# Antibody substitutions against a DUF3489 domain-containing protein

The target, a DUF3489 domain-containing protein from Alphaproteobacteria: MTKAKQQTATPVSEKGPSKLDRLIALLRQPDGATMPVMMEATQWQAHSVRGALAGSLRKKGHAVQSAAKDGVRTWRIVEAAQ

The starting antibody Fv, numbered sequentially along each chain: VH: EVQLQESGAELMKPGASVKISCKATGYSITKSAMEWIKQRPGHSLEWIGEILLHFNALYYNEKVKGKVTFTADASSNTAYMQLSSLTSEDSAVYYCARMNNGIDYWGQGTTLTVSS VL: DIELTQSPATLSVTPGDSVSLSCRASQSVQNLLHWYQQKSHESPRLLIKYAKKLVSGIPSRFSGSGSGTDFTLSINSVETEDFGVYFCQQDDDLPLTFGGGTKLDIK

Co-folded model of the target and the binder:
Amino acid sequence: MTKAKQQTATPVSEKGPSKLDRLIALLRQPDGATMPVMMEATQWQAHSVRGALAGSLRKKGHAVQSAAKDGVRTWRIVEAAQ
Amino acid sequence: EVQLQESGAELMKPGASVKISCKATGYSITKSAMEWIKQRPGHSLEWIGEILLHFNALYYNEKVKGKVTFTADASSNTAYMQLSSLTSEDSAVYYCARMNNGIDYWGQGTTLTVSS
Amino acid sequence: DIELTQSPATLSVTPGDSVSLSCRASQSVQNLLHWYQQKSHESPRLLIKYAKKLVSGIPSRFSGSGSGTDFTLSINSVETEDFGVYFCQQDDDLPLTFGGGTKLDIK
């Protein structure tokens, strides 16, 4: 057993963005995201996405809004300033 | 095996309060969403709200604002729904149910009858 | 609130007939639409999830189609145990809502 492949390769060094990070990136796009798009990006169910939108993102300081665009509910992060 | 066992039928007078319990076995209520659903005779299913214990969040249908209160006891794996200021419109069957890519497990239903 | 309109309200058929039940949403729910069966004196039972995905243990004579606002539950060769009420339900936005149901009756 060598130390070379320590799995303490801390989670950050070998892993892409967290599921929450992917969600934030989607929500910052100009058109935001629909529920299925957010579910696919996170591999979460709808209720879990809603929980993150209402809780986890708010705790990180993001304001999330939703609106119907062309008959489809979309969510987006509202930035305080450009 | 997942099961949701609700408390038994209730006969109540107008103005009273009632607390319906839902004991889960086969999974932890802290790990899945739980829905509460009302069905009056001859009516469709009406969503009352959901408990998301993992997110420490509760969601209520606006139509039941001030009427319904959710609580839960993680140690007994039991959720509760309290209905206050009962009227005849509250007479219905009440279900607790697990949301897991659709509502995949339902309690047996608790019949509430509110009559003078 | 997203309104789900089911039609017809009642459908009378003979065992062996094939039927289609409609659910229409007041706005797009994408594929976040589930179907349930409720037999007399029983709790509802999940049949189809995400518009088209048959739940494990549900007979293959059941199928779902559609997306957006128009959805169909199909039963190919109805059997006597299929009589009951069928509900659609959306999970795109809160509040969660159900359709009014279609009662499948024996003719």

All structures and binding effects here are computed rather than measured, and may be mistaken.

## Design 1: light Asp91→Tyr

Does light Asp91→Tyr compromise predicted binding?

Prediction: Yes, severely, so the starting antibody remains the baseline. In CDR-L3, light Asp91 forms a salt bridge and a backbone hydrogen bond with Arg50, on a target helix. With tyrosine, no reliable bound arrangement emerges. Losing the negative charge and adding a bulky ring may both contribute.

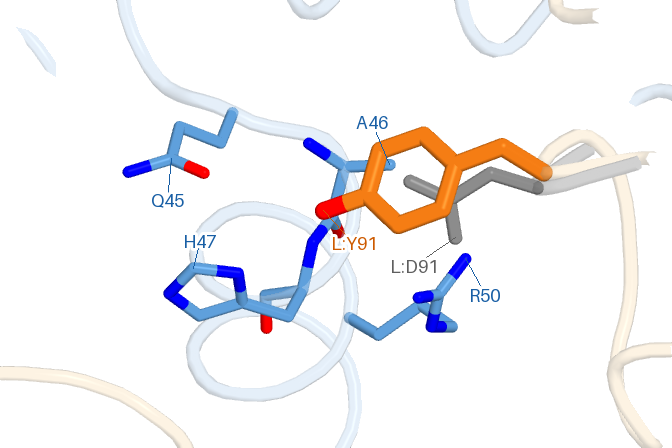
Light Asp91→Tyr laid onto the baseline pose, with the old side chain gray, the new one orange and target Gln45, Ala46, His47 and Arg50 blue. These views use one predicted model apiece and draw its polar contacts as dashes; the description keeps to bonds found in a majority of the models.

## Design 2: heavy Leu52→Asn

Is the heavy Leu52→Asn variant expected to bind worse than the baseline?

Prediction: No, it binds better and becomes the baseline. In CDR-H2, leucine rests against target His47, whereas asparagine hydrogen-bonds to it. Heavy Glu50 also gains a salt bridge to target Arg50. A compact amide plausibly suits this polar stretch of helix better than leucine does.

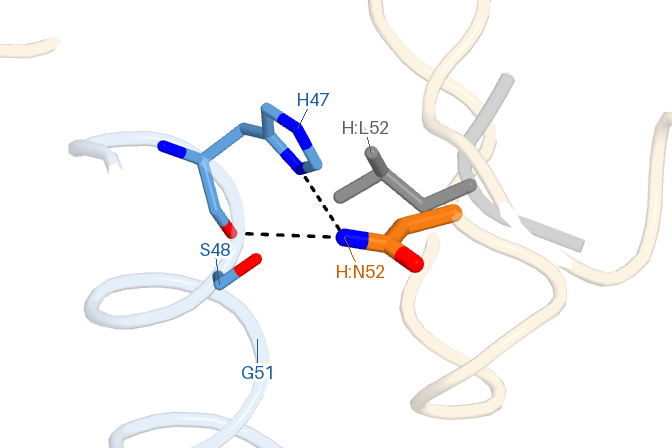
Heavy Leu52→Asn beside target His47, Ser48 and Gly51.

## Design 3: heavy Phe55→Met

Does the heavy Phe55→Met variant retain less predicted affinity than the baseline?

Prediction: No, it retains about the same, and the baseline stands. This CDR-H2 phenylalanine lies against target Trp44, Ser48 and Gly51. Methionine trades Trp44 for Ala52, and the heavy Glu50 salt bridge disappears. An aromatic ring appears optional here.

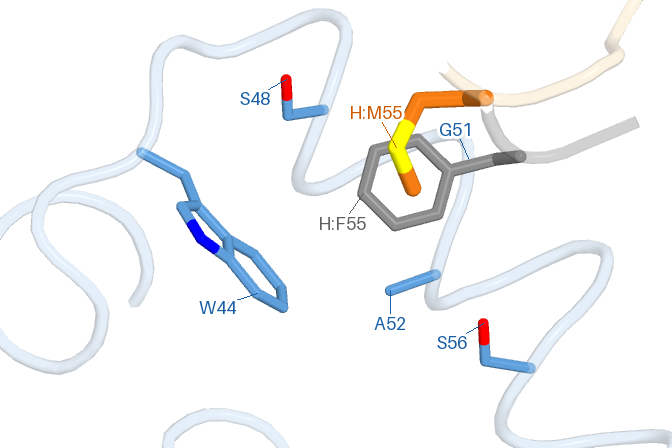
Heavy Phe55→Met with target Trp44, Ser48, Gly51 and Ala52.

## Design 4: light Ser28→Asn

Tell me if light Ser28→Asn compromises modelled binding.

Prediction: No, binding is essentially intact, and the baseline keeps serine. This CDR-L1 residue makes a backbone-to-backbone hydrogen bond with Gly71 in a target loop. Asparagine preserves it and adds contact with target Val72. A main-chain bond needs no particular side chain, which may explain the tolerance.

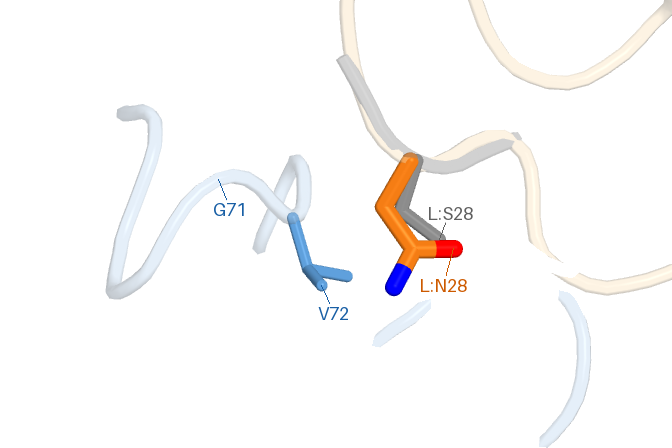
Light Ser28→Asn next to target Gly71 and Val72.

## Design 5: heavy Phe55→Ser

Is the heavy Phe55→Ser variant predicted to be a worse binder than the baseline?

Prediction: No, it is roughly equivalent, and is not carried forward. Serine gives up the ring's packing on target Trp44, Ser48 and Gly51 and finds no lasting partner. The pose shifts, losing the heavy Glu50 salt bridge and light Asp93's packing against target Arg73. The contacts do not explain why these losses cost so little.

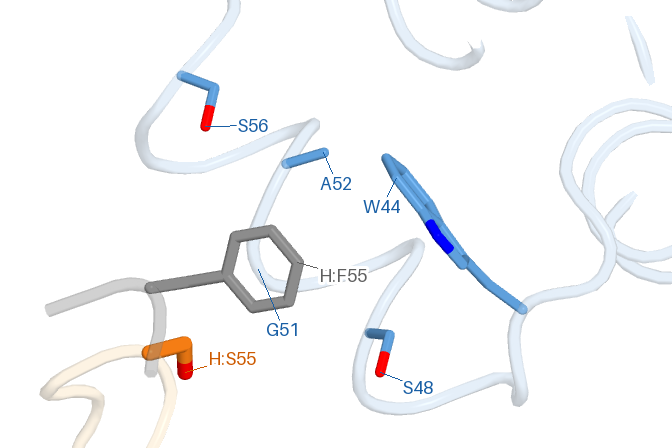
Heavy Phe55→Ser near target Trp44, Ser48 and Gly51.

## Design 6: heavy Asn52→Ile / light Gln30→Asp

Does the heavy Asn52→Ile / light Gln30→Asp variant hold less computed affinity than the baseline?

Prediction: No, it holds about the same, and neither substitution is kept. Isoleucine replaces the hydrogen bond to target His47 with packing against His47, Arg50 and Gly51. In CDR-L1, the shorter aspartate keeps target Pro36 but loses Val72. Broader packing might offset the lost bond, though the two substitutions' effects cannot be separated.

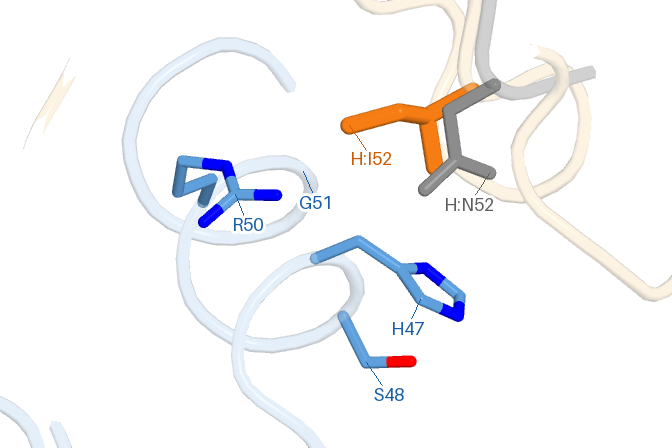
Heavy Asn52→Ile with target His47, Ser48, Arg50 and Gly51.

## Design 7: light Leu94→Asp

Is light Leu94→Asp expected to compromise binding?

Prediction: Yes, binding weakens, so leucine stays. This CDR-L3 leucine packs against target Arg50, while aspartate only grazes it, and heavy Glu50 loses its salt bridge to that arginine. Arginine offers a hydrocarbon stem as well as a charged tip, and this position seems better suited to nonpolar packing than to another acid.

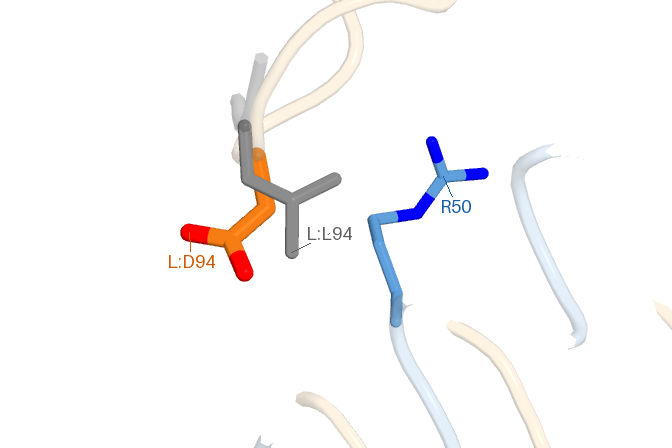
Light Leu94→Asp beside target Arg50.

## Design 8: light Asp91→Tyr

With heavy Asn52 now in place, is the light Asp91→Tyr variant predicted to bind worse than the baseline?

Prediction: Yes, far worse, and the baseline is unchanged. Aspartate's salt bridge and backbone hydrogen bond to target Arg50 again give way to a complex that cannot be placed with confidence. The improved heavy chain does not rescue tyrosine here.

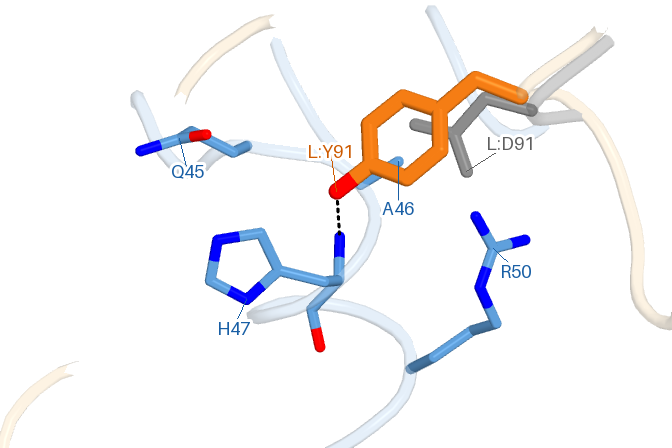
Light Asp91→Tyr with target Gln45, Ala46, His47 and Arg50.

## Design 9: light Asp91→Ser

Does the light Asp91→Ser variant retain less modelled affinity than the baseline?

Prediction: Yes, it retains less, so aspartate stays. Serine preserves the backbone hydrogen bond to target Arg50 but cannot form the salt bridge, and the one from heavy Glu50 goes too. Serine is unlikely to crowd the site, so charge probably matters. The larger loss with tyrosine suggests an added penalty for bulk.

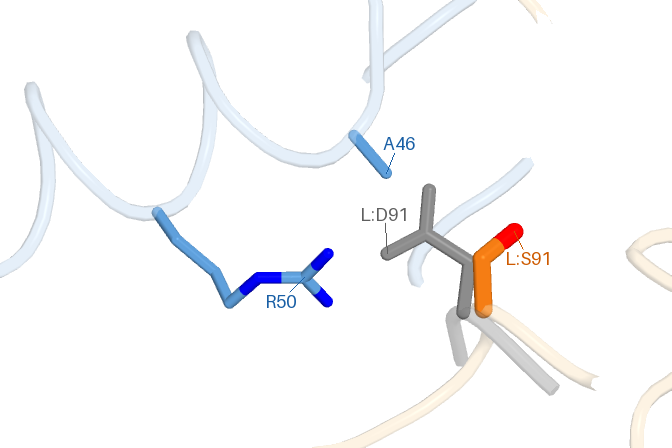
Light Asp91→Ser near target Ala46 and Arg50.

## Design 10: heavy Phe55→Tyr / light Asp92→Trp

Tell me if heavy Phe55→Tyr / light Asp92→Trp compromises predicted binding.

Prediction: Yes, binding is compromised, and both are dropped. Tyrosine keeps target Ser48 and Gly51 and trades Trp44 for Ala52. In CDR-L3, light Asp92 only brushes target Met35, Pro36, Arg73 and Trp75, whereas tryptophan presses on Pro36.

The pose shifts, breaking light Ser28's bond to target Gly71 and light Leu32's packing on target Met35 and Pro36. The large indole may displace CDR-L1, but neither substitution is tested alone.

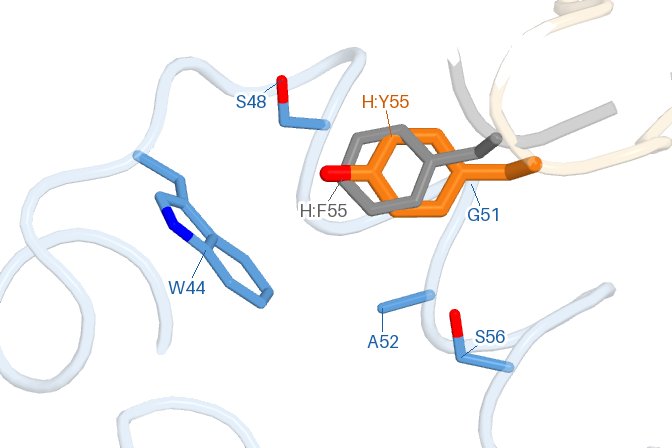
Heavy Phe55→Tyr with target Trp44, Ser48, Gly51 and Ala52.

## Design 11: heavy Asn52→Trp

Is the heavy Asn52→Trp variant computed to bind worse than the baseline?

Prediction: Yes, much worse, so asparagine stays. The baseline's hydrogen bond to target His47 has no identifiable replacement, because the variant yields no dependable pose. Leucine, asparagine and isoleucine all fit here, which suggests that tryptophan is too large for the space against the helix.

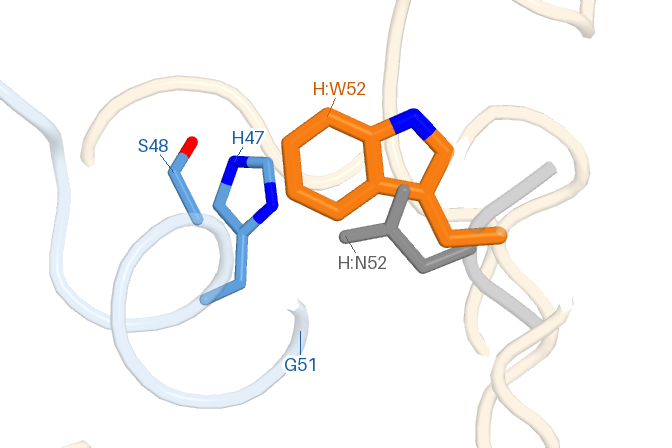
Heavy Asn52→Trp beside target His47, Ser48 and Gly51.

## Design 12: heavy Ala57→Gln / light Asp91→Glu

Does the heavy Ala57→Gln / light Asp91→Glu variant retain less predicted affinity than the baseline?

Prediction: No, it holds far more, and both substitutions enter the baseline. In CDR-H2, alanine scarcely reaches target Gly51, while glutamine packs against it and hydrogen-bonds to its backbone, which glycine leaves accessible. Light Glu91 keeps the negative charge, but here it packs on target Ala46 in place of aspartate's bonds to Arg50. Longer reach may help at either position, and neither can take sole credit.

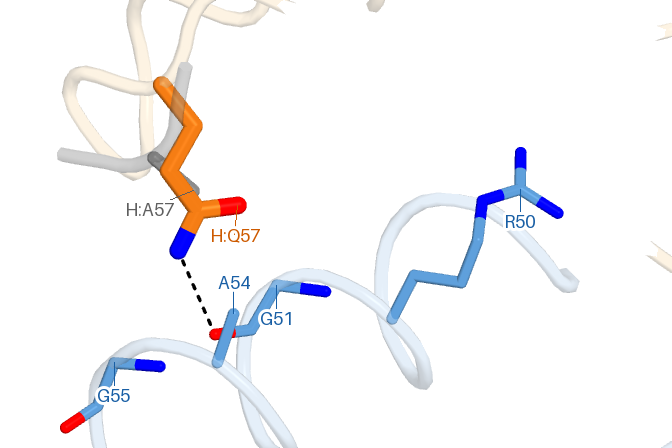
Heavy Ala57→Gln with target Arg50, Gly51, Ala54 and Gly55.

## Design 13: heavy Phe55→Trp

Does heavy Phe55→Trp compromise computed binding?

Prediction: No, binding is about the same, and the baseline keeps phenylalanine. That ring now contacts target Ser48 and Gly51. Tryptophan extends the packing to Trp44 and Ala52 and hydrogen-bonds to Ser48, but heavy Gln57 loses both its bond and its packing with target Gly51. The gains and losses may cancel.

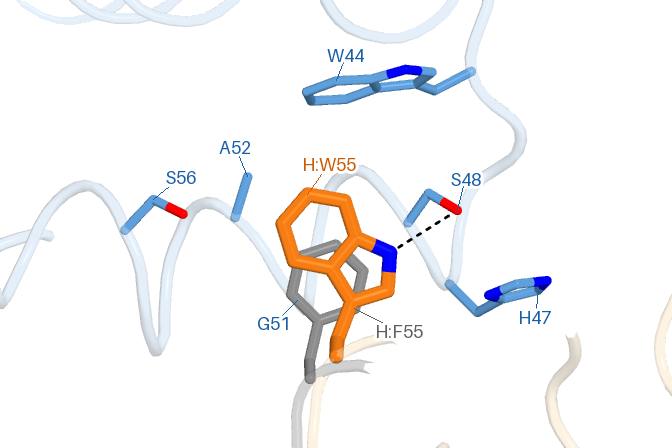
Heavy Phe55→Trp among target Trp44, Ser48, Gly51 and Ala52.

## Design 14: heavy Tyr59→Leu

Is the heavy Tyr59→Leu variant expected to be a worse binder than the baseline?

Prediction: No, it is better and becomes the baseline. Both side chains at this CDR-H2 position only skim target Arg50 and Ala54, so direct contacts do not explain the gain.

Nearby, heavy Asn52 gains a hydrogen bond to the backbone of target His47, and heavy Phe55 adds packing on target Trp44 and Ala52, while heavy Gln57 loses its bond to target Gly51. The smaller leucine may let the loop settle differently.

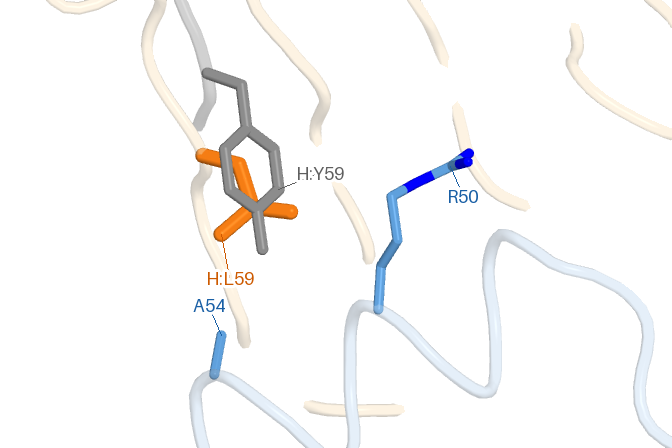
Heavy Tyr59→Leu near target Arg50 and Ala54.

## Design 15: heavy Glu50→Trp / heavy Asn52→Gln

Does the heavy Glu50→Trp / heavy Asn52→Gln variant keep less modelled affinity than the baseline?

Prediction: Yes, it keeps less, and neither substitution is adopted. In CDR-H2, tryptophan replaces the salt bridge to target Arg50 with packing on His47 and Arg50. Glutamine keeps the bond to the target His47 backbone and adds further bonding and packing with that residue. Light Glu91 and Asp92 gain backbone hydrogen bonds to target Arg50.

However, heavy Phe55 loses target Trp44, and heavy Gln57 loses target Gly51 and Ala54. Lost charge or the combined bulk could be responsible.

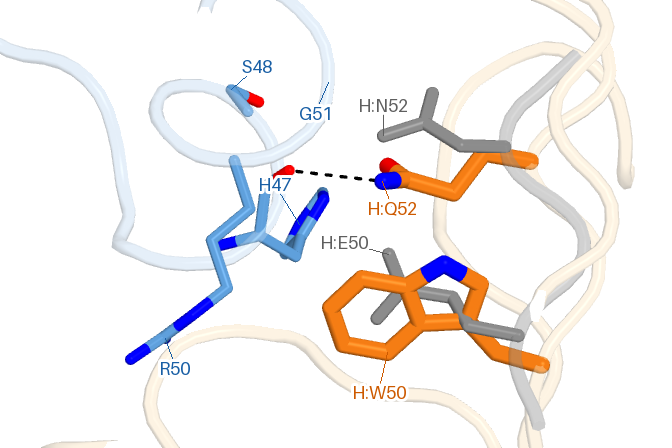
Heavy Glu50→Trp / heavy Asn52→Gln with target His47, Ser48, Arg50 and Gly51.

## Design 16: heavy Met99→Ser / light Gln30→Asp

Tell me if heavy Met99→Ser / light Gln30→Asp compromises expected binding.

Prediction: Yes, binding suffers, and the baseline stands. In CDR-H3, methionine's packing on target His47 gives way to a backbone hydrogen bond. Light Asp30 keeps target Pro36 but lacks glutamine's hydrogen bond to Thr34 and contact with Val72. Light Gln27 gains packing on target Gly71, while light Glu91 loses its packing on target Arg50.

Both substitutions shorten side chains, which may loosen the fit. Light Gln30→Asp also appears in a neutral pair in design 6, so its share is uncertain.

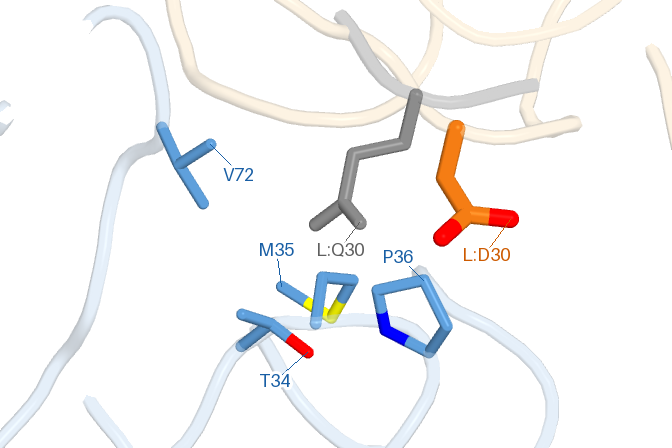
Light Gln30→Asp with target Thr34, Met35, Pro36 and Val72.

## Design 17: light Ser28→Gln

Is the light Ser28→Gln variant predicted to bind worse than the baseline?

Prediction: No, it is about equal, and serine stays. Glutamine preserves the main-chain bond to target Gly71 and packs on Gly71 and Val72, and light Gln27 also gains contact with Gly71. Light Gln30 loses its hold on target Thr34 and Val72, so CDR-L1 seems merely to redistribute its contacts.

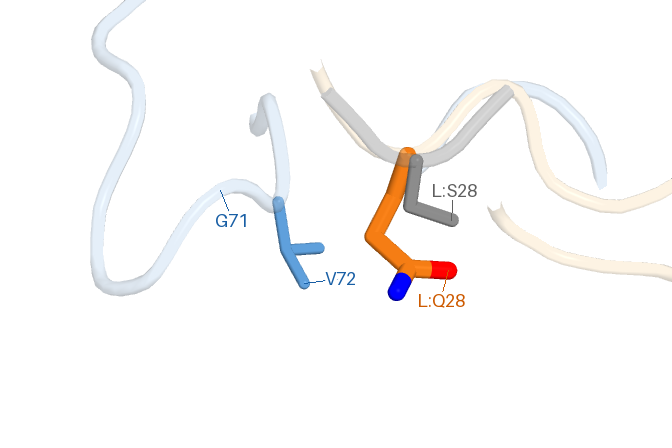
Light Ser28→Gln beside target Gly71 and Val72.

## The final design

The best design is design 14, carrying heavy Leu52→Asn / heavy Ala57→Gln / heavy Tyr59→Leu / light Asp91→Glu. It is predicted to bind far better than the starting antibody, with a confidently modelled interface.

Its sequence: VH: EVQLQESGAELMKPGASVKISCKATGYSITKSAMEWIKQRPGHSLEWIGEINLHFNQLLYNEKVKGKVTFTADASSNTAYMQLSSLTSEDSAVYYCARMNNGIDYWGQGTTLTVSS VL: DIELTQSPATLSVTPGDSVSLSCRASQSVQNLLHWYQQKSHESPRLLIKYAKKLVSGIPSRFSGSGSGTDFTLSINSVETEDFGVYFCQQEDDLPLTFGGGTKLDIK

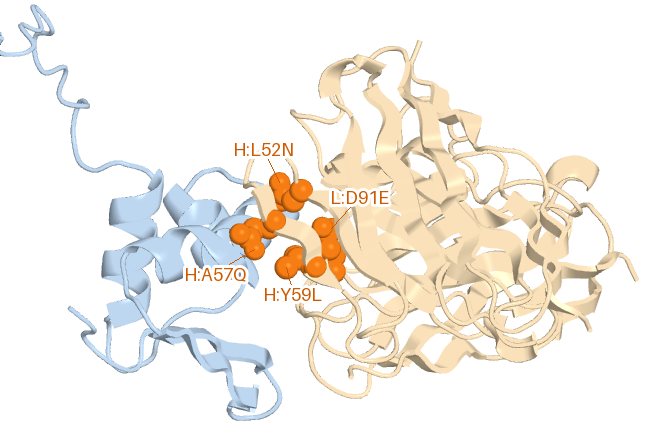
The final complex, with the target pale blue, the antibody pale orange and side chains that differ from the start as orange spheres.

## What this target wants from a binder

The predictions favor surrounding target Arg50 with both negative charge and nonpolar packing. In the final model, light Glu91 and heavy Glu50 form salt bridges to it, and light Leu94 lies against it. The acid at light 91 has the clearest support, since the heavy Glu50 bridge sometimes vanishes at little predicted cost.

Along the same helix, they favor a compact amide at heavy 52 for target His47, which heavy Ala33 and Met99 also contact, and leucine over tyrosine at heavy 59. Heavy Gln57 covers target Gly51, Ala54 and Gly55, though its predicted benefit is seen only together with light Glu91.

Other modelled contacts persist without being tested individually. Heavy Asn100 and Asn101 hydrogen-bond to target Gln45, and light Asp93 pairs with target Arg73. Light Leu32 and Tyr50 cover the nonpolar patch around target Met39, and light Gln30 reaches target Thr34.

Heavy 55 tolerates side chains from serine to tryptophan, and light 28, which bonds through its backbone, accepts either amide. The predictions disfavor tyrosine or serine at light 91, tryptophan at heavy 52 and aspartate at light 94. Tryptophan at heavy 50 or light 92 and serine at heavy 99 also warrant caution, though each is tested only in a pair.